The target is a reverse transcriptase RNase H-like domain-containing protein from Austropuccinia psidii MF-1.

Target sequence, possibly a single domain: MPDLKIPFKLYIDASGDELGAALLQVQIINHEPVEGPICFISRKIKPTEARYGESHMECLCLVWALEKLNYFLEGCVYEVKTDCSAVK

Starting minibinder: QNLELKNKNLEEMKKKVEKAIEEAIKEEKEKDEYKNIPFKLSAEVEDDRTVILKLFDENDKLLQQIRLITKNEEMYLEAFEYRIKRYEEIRKLQ

Structure prediction before any mutation:
Amino acid sequence: MPDLKIPFKLYIDASGDELGAALLQVQIINHEPVEGPICFISRKIKPTEARYGESHMECLCLVWALEKLNYFLEGCVYEVKTDCSAVK
Amino acid sequence: QNLELKNKNLEEMKKKVEKAIEEAIKEEKEKDEYKNIPFKLSAEVEDDRTVILKLFDENDKLLQQIRLITKNEEMYLEAFEYRIKRYEEIRKLQ
């Protein structure tokens, strides 16, 4: 069970034919902050989505991820970052 | 590295964020369903790719804080609109 008082970090990536998101939460291990994974989600883009530009595809990814992970993110402090290696 | 160039880029970013906030609020308030649900939305530009979004209720209680780190300027509007829409949906269930 994630600690809801500790901020989440949401990493999103929309590359190739997939949307991806990684939800992490910072934990203190041996007196160091370490990002611990909570879950990873992905889906393939639909044929109707294949013609979207990169900017629009990232926006689609954000909304999709927020809807899928709403249980964790509702009412919380969190960070969203794009163009990251955590999803790849 | 020029300080004047960095300050100019930051000011341009602030203008884009303010426009996105105004547009998001306008679009949500034009929907009759959500017209009278009170909220306050503010944003702070931290650097040329980082925006901190805060949502408050009518009593100045912080409901949500999001640090959005992206070079995708279209994403600011999407994040603001999603947050407003979600809050309005929750308030209708109360």

All structures, and all effects of changing the sequence, are computed predictions rather than measurements.

## Step 1: Tyr82 and Glu89

Replacing two residues in the binder's second helix, p.Tyr82Phe and p.Glu89Lys, is predicted to diminish binding. Phe82 lacks tyrosine's hydroxyl but still rests against target Leu66 and Glu67, and neither residue at 89 makes lasting contact. Elsewhere, binder Arg67 loses its salt bridge to target Glu79, which may contribute. The starting design remains the reference, the best design so far.

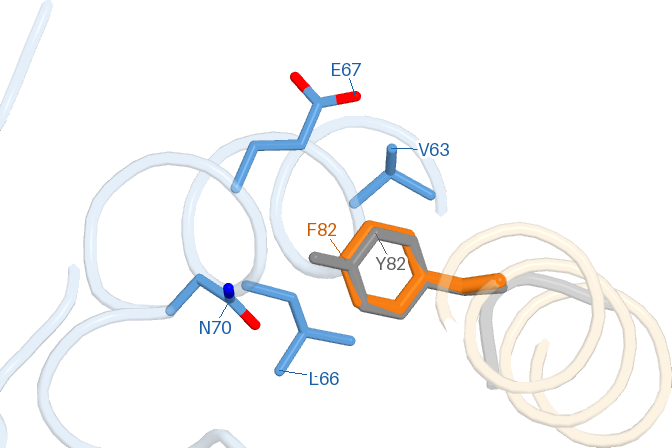
The p.Tyr82Phe replacement (old side chain gray, new orange) with target Val63, Leu66, Glu67 and Asn70 (blue). Only one of the repeated predictions is pictured each time, with dashes for its possible hydrogen bonds; a bond that most other predictions lack is treated as absent in the text.

## Step 2: Glu44 and Tyr82

Pairing p.Glu44Lys with p.Tyr82Phe also ranks worse. Position 44, in the binder's first strand, has no stable target contact with either charge, and Phe82 keeps the same partners as tyrosine. The contacts do not explain the decline, and both replacements are dropped.

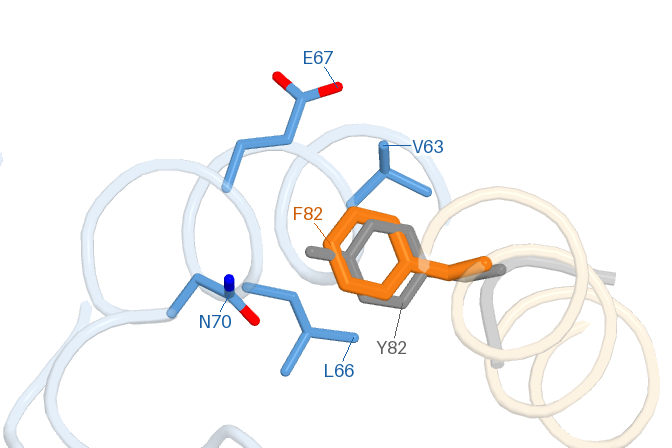
The p.Tyr82Phe replacement with target Val63, Leu66, Glu67 and Asn70.

## Step 3: Arg86

With p.Arg86Trp, predicted affinity decreases. Arginine, in the binder's second helix, forms a salt bridge with target Glu74. Tryptophan lies against that glutamate and target Asn70 but cannot pair charges. Binder Gln64 also loses its hydrogen bond to the backbone of target Cys76, and binder Ile90 loses touch with target Glu74. A bulky neutral ring seems a poor exchange here, and the reference stands.

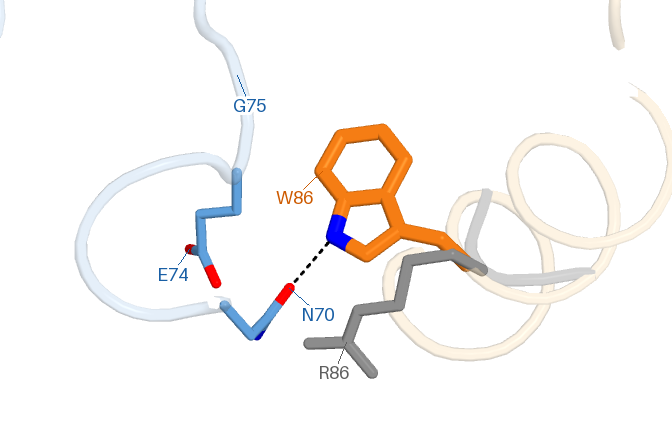
The p.Arg86Trp replacement with target Asn70, Glu74 and Gly75.

## Step 4: Glu28 and Gln64

The design carrying p.Glu28Leu and p.Gln64Ser is more likely to bind, by the model. Position 28, in the binder's first helix, has no lasting target contact before or after. Gln64, in its third strand, hydrogen-bonds to the backbone of target Leu73 and Cys76 and leans on target Tyr78, while the shorter serine keeps none of this. Hydrogen bonds from binder Asn72 and Glu74 to target Ser55 are lost too, so the contacts leave the gain unexplained. Both replacements enter the reference.

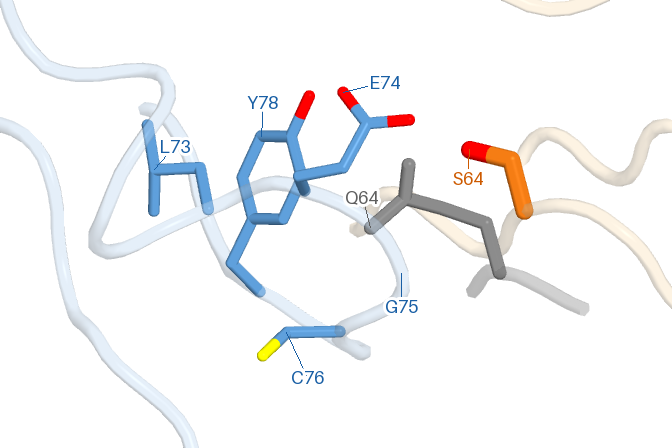
The p.Gln64Ser replacement with target Leu73, Glu74, Gly75, Cys76 and Tyr78.

## Step 5: Gln65 and Lys71

Together, p.Gln65Leu and p.Lys71Arg are predicted to boost binding. Like glutamine, Leu65 sits against target Val77 and joins the binder's third strand to target Tyr78 through a backbone hydrogen bond. Loop position 71 only grazes target Thr82 with either side chain. Leucine is plausibly a better hydrophobic partner for valine, though neither replacement is tested alone. Both are carried forward.

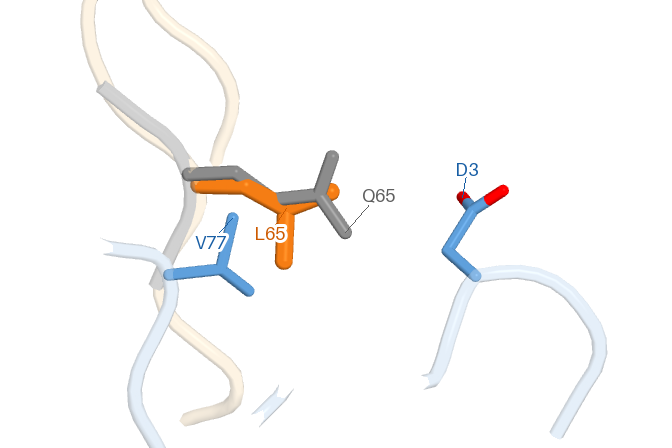
The p.Gln65Leu replacement with target Asp3 and Val77.

## Step 6: Asn72 and Met75

Combining p.Asn72Asp and p.Met75Ile ranks far worse, and the binder can no longer be placed with confidence. In the reference, loop residue Asn72 hydrogen-bonds to target Glu58 and the backbone of target Ser55. Met75, in the second helix, nestles among target Ile12, Glu58, Cys59, Leu62 and Thr82. Aspartate could repel the glutamate, and branched isoleucine may lack methionine's flexible reach. Neither is kept.

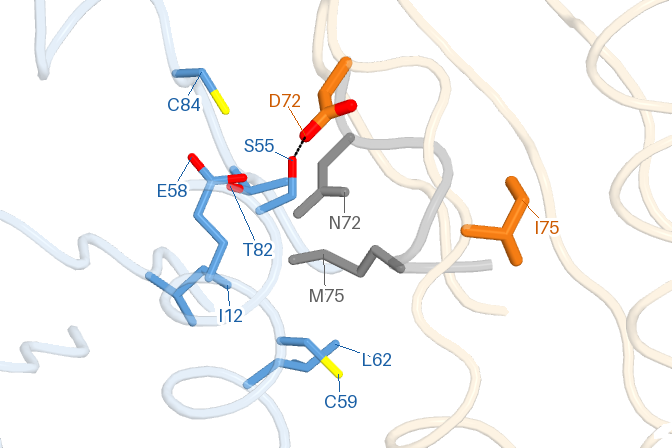
The p.Asn72Asp and p.Met75Ile replacements with target Ile12, Ser55, Glu58, Cys59, Leu62, Thr82 and Cys84.

## Step 7: Ile66 and Tyr82

Predicted binding is sharply reduced by p.Ile66Ala with p.Tyr82Glu, and no reliable arrangement of the complex emerges. In the reference, binder Ile66, in the third strand, contacts target Tyr78, and binder Tyr82 covers target Leu66. Alanine offers less hydrophobic surface, while glutamate would bring charge to a leucine and near target Glu67. Either could account for the result, and both are discarded.

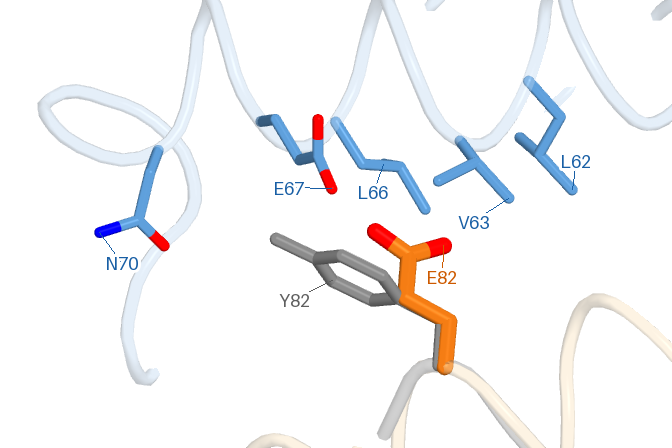
The p.Tyr82Glu replacement, overlaid on the earlier design's pose, with target Leu62, Val63, Leu66, Glu67 and Asn70.

## Step 8: Ile66 and Asn72

With p.Ile66Leu and p.Asn72Ser, predicted affinity decreases steeply. Leu66 touches target Glu79 and Val80 as well as Tyr78, and new hydrogen bonds link binder Glu74 to target Ser55 and binder Arg86 to target Asn70. However, Ser72 bonds only to target Ser55, giving up asparagine's link to target Glu58, and binder Met75 loses target Ile12. These losses may outweigh the additions. The reference is retained.

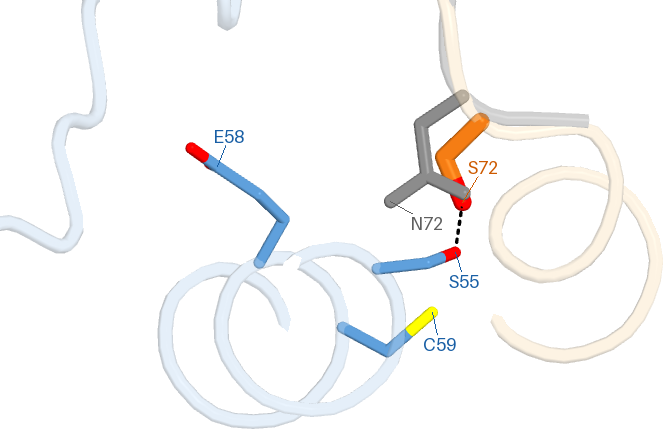
The p.Asn72Ser replacement with target Ser55, Glu58 and Cys59.

## Step 9: Arg67 and Arg71

The pair p.Arg67Tyr and p.Arg71Ile makes the design much less likely to bind, by the model, and leaves its position uncertain. In the reference, binder Arg67 pairs its backbone with target Tyr78 and Val80 and forms a salt bridge with target Glu79, which tyrosine cannot do. Binder Arg71 only brushes target Thr82. That makes position 67 the likelier cause, though it is not isolated. Both arginines stay.

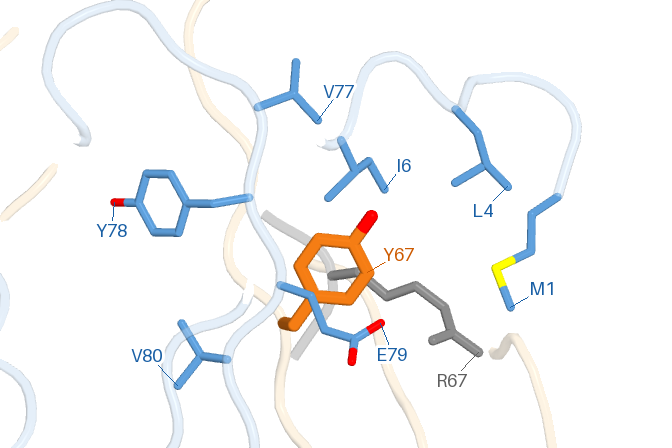
The p.Arg67Tyr replacement, overlaid on the earlier design's pose, with target Met1, Leu4, Ile6, Val77, Tyr78, Glu79 and Val80.

## Step 10: Arg86

On its own, p.Arg86Met is predicted to diminish binding, and it is not adopted. The salt bridge to target Glu74 gives way to a glancing contact with target Asn70. Methionine is long and flexible like arginine, which suggests that the missing charge matters.

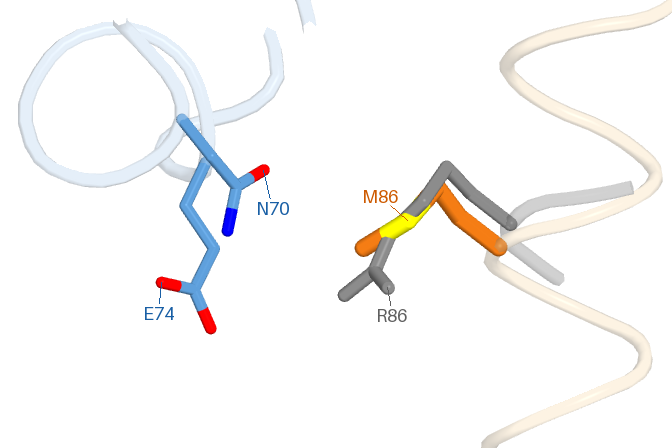
The p.Arg86Met replacement with target Asn70 and Glu74.

## Step 11: Leu65 and Arg86

A variant with p.Leu65Trp and p.Arg86Asn ranks worse than the reference. Trp65 still meets target Val77 but loses the backbone hydrogen bond to target Tyr78. Short, neutral Asn86 gives up the salt bridge and holds no target contact. A new hydrogen bond from binder Arg83 to target Tyr78 apparently does not compensate, and the variant is set aside.

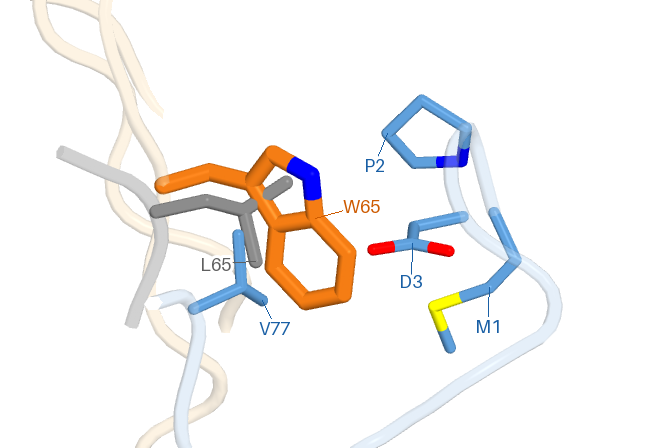
The p.Leu65Trp replacement with target Met1, Pro2, Asp3 and Val77.

## Step 12: Arg67 and Met75

Introducing p.Arg67Asn and p.Met75Arg greatly reduces predicted binding, with no trustworthy placement of the binder. Asparagine cannot form the salt bridge to target Glu79. Arginine at 75 would push a large charged group into the partly hydrophobic site that methionine fills near target Cys59 and Leu62. Either could be responsible, and neither is carried forward.

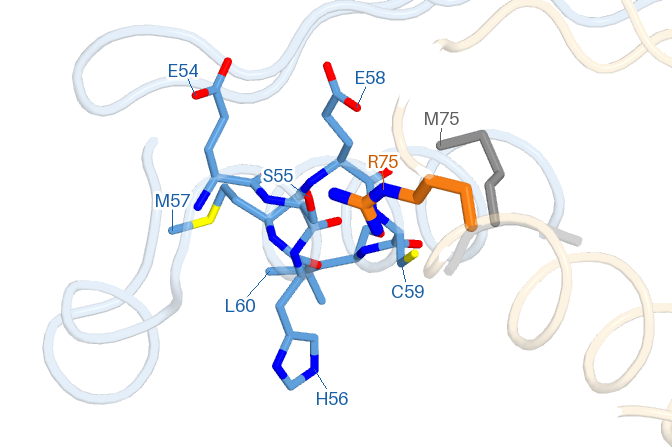
The p.Met75Arg replacement, overlaid on the earlier design's pose, with target Glu54, Ser55, His56, Met57, Glu58, Cys59 and Leu60.

## Step 13: Tyr82

With p.Tyr82Phe alone, predicted binding is essentially unchanged. Phenylalanine keeps the contact with target Leu66 and also touches target Glu67, so the hydroxyl appears dispensable. The declines in steps 1 and 2 may therefore stem from the accompanying replacements, although the reference has changed since. Tyr82 stays.

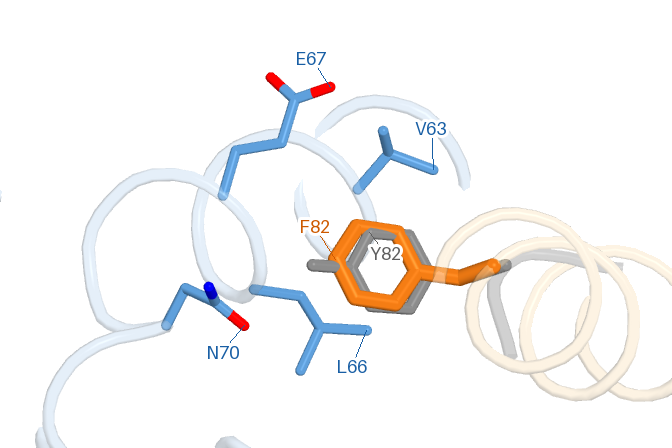
The p.Tyr82Phe replacement with target Val63, Leu66, Glu67 and Asn70.

## Step 14: Ile66 and Arg86

Predicted affinity decreases with p.Ile66Gln and p.Arg86Tyr. Gln66 stays against target Tyr78 and adds a hydrogen bond to it, and binder Arg83 now touches that tyrosine too. Tyr86 rests on target Glu74, with a hydrogen bond in place of the salt bridge. The new bonds may not repay the loss of a hydrophobic side chain and a charge. The reference holds.

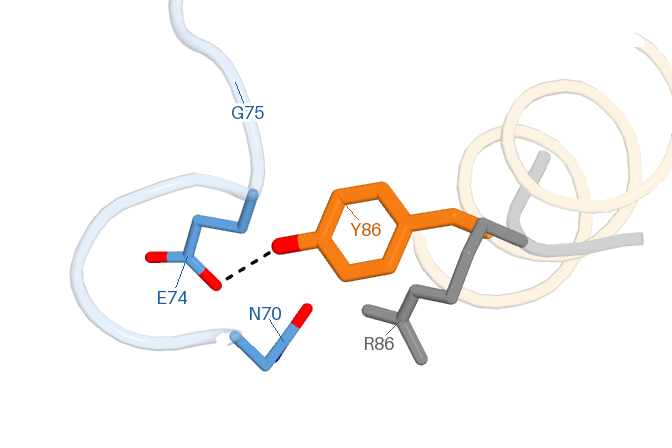
The p.Arg86Tyr replacement with target Asn70, Glu74 and Gly75.

## Step 15: Leu65 and Ile66

With p.Leu65Tyr and p.Ile66Phe, the design is less likely to bind, by the model. Phe66 contacts target Val80 as well as Tyr78. Tyr65 keeps target Val77 but, like tryptophan earlier, loses the backbone hydrogen bond to target Tyr78. Large rings here may disturb the strand pairing, and neither replacement is kept.

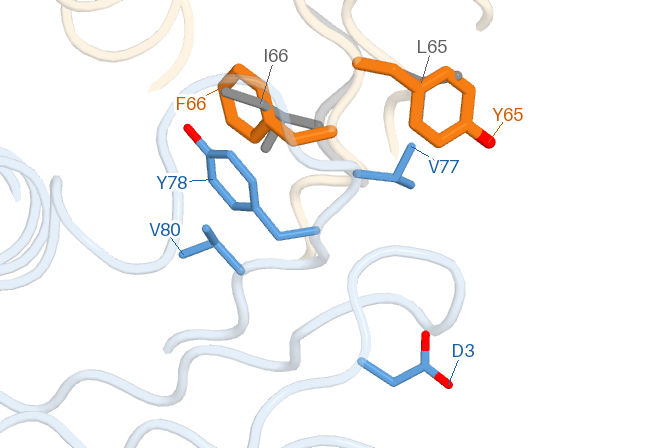
The p.Leu65Tyr and p.Ile66Phe replacements with target Asp3, Val77, Tyr78 and Val80.

## Step 16: Glu23

Predicted binding is improved by p.Glu23Lys, which joins the reference. Neither residue at this position in the binder's first helix makes lasting target contact, so the effect is presumably indirect. Binder Ser64 now touches target Cys76, and both Ser64 and binder Leu65 hydrogen-bond to its backbone, extending the strand pairing. Binder Arg86 loses its salt bridge to target Glu74, so that bridge seems not to be essential.

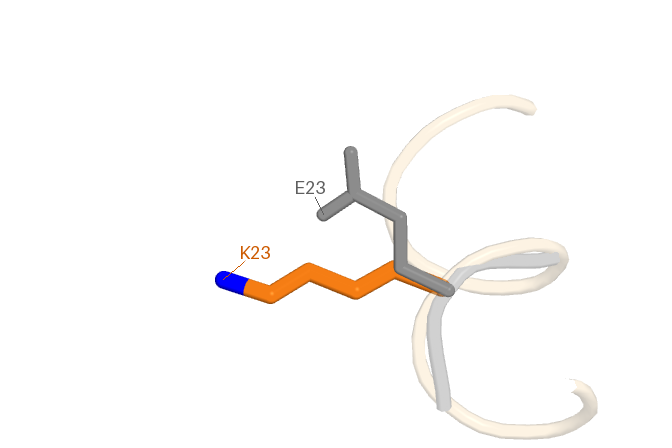
The p.Glu23Lys replacement, with no target residue near enough to draw.

## The final design and the target's preferences

The best design carries p.Glu23Lys, p.Glu28Leu, p.Gln64Ser, p.Gln65Leu and p.Lys71Arg. It ranks far better than the start, and its interface is predicted with confidence.

Final sequence: QNLELKNKNLEEMKKKVEKAIEKAIKELKEKDEYKNIPFKLSAEVEDDRTVILKLFDENDKLLSLIRLITRNEEMYLEAFEYRIKRYEEIRKLQ

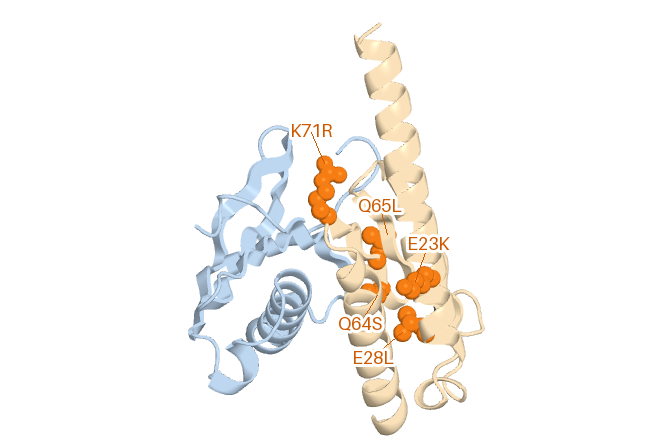
The final complex, with the target pale blue, the binder pale orange and side chains that differ from the start as orange spheres.

The predictions favor a binder whose strand, residues 64 to 69, pairs with the target backbone from Cys76 to Thr82. Along it, they favor Leu65 against target Leu4 and Val77, Ile66 against target Tyr78, and positively charged Arg67 opposite target Glu79. Binder Leu68, Ile69 and Thr70 continue the interface but were never varied.

Against the target's helical surface, they favor Asn72 as a hydrogen-bond partner for target Ser55 and Glu58, flexible hydrophobic Met75 near target Cys59 and Leu62, and tyrosine or phenylalanine at 82 over target Leu66. Arginine at binder position 86 fares better than the neutral alternatives tried, although its salt bridge is absent from the final model.

The predictions argue against large rings at binder position 65, loss of the charge at 67, shrinking Ile66, acidic residues at 72 or 82, and branched or charged residues at 75. These warnings all come from paired replacements, so each is tentative. Extra contacts alone do not assure better predicted binding, and a replacement away from the interface can improve it.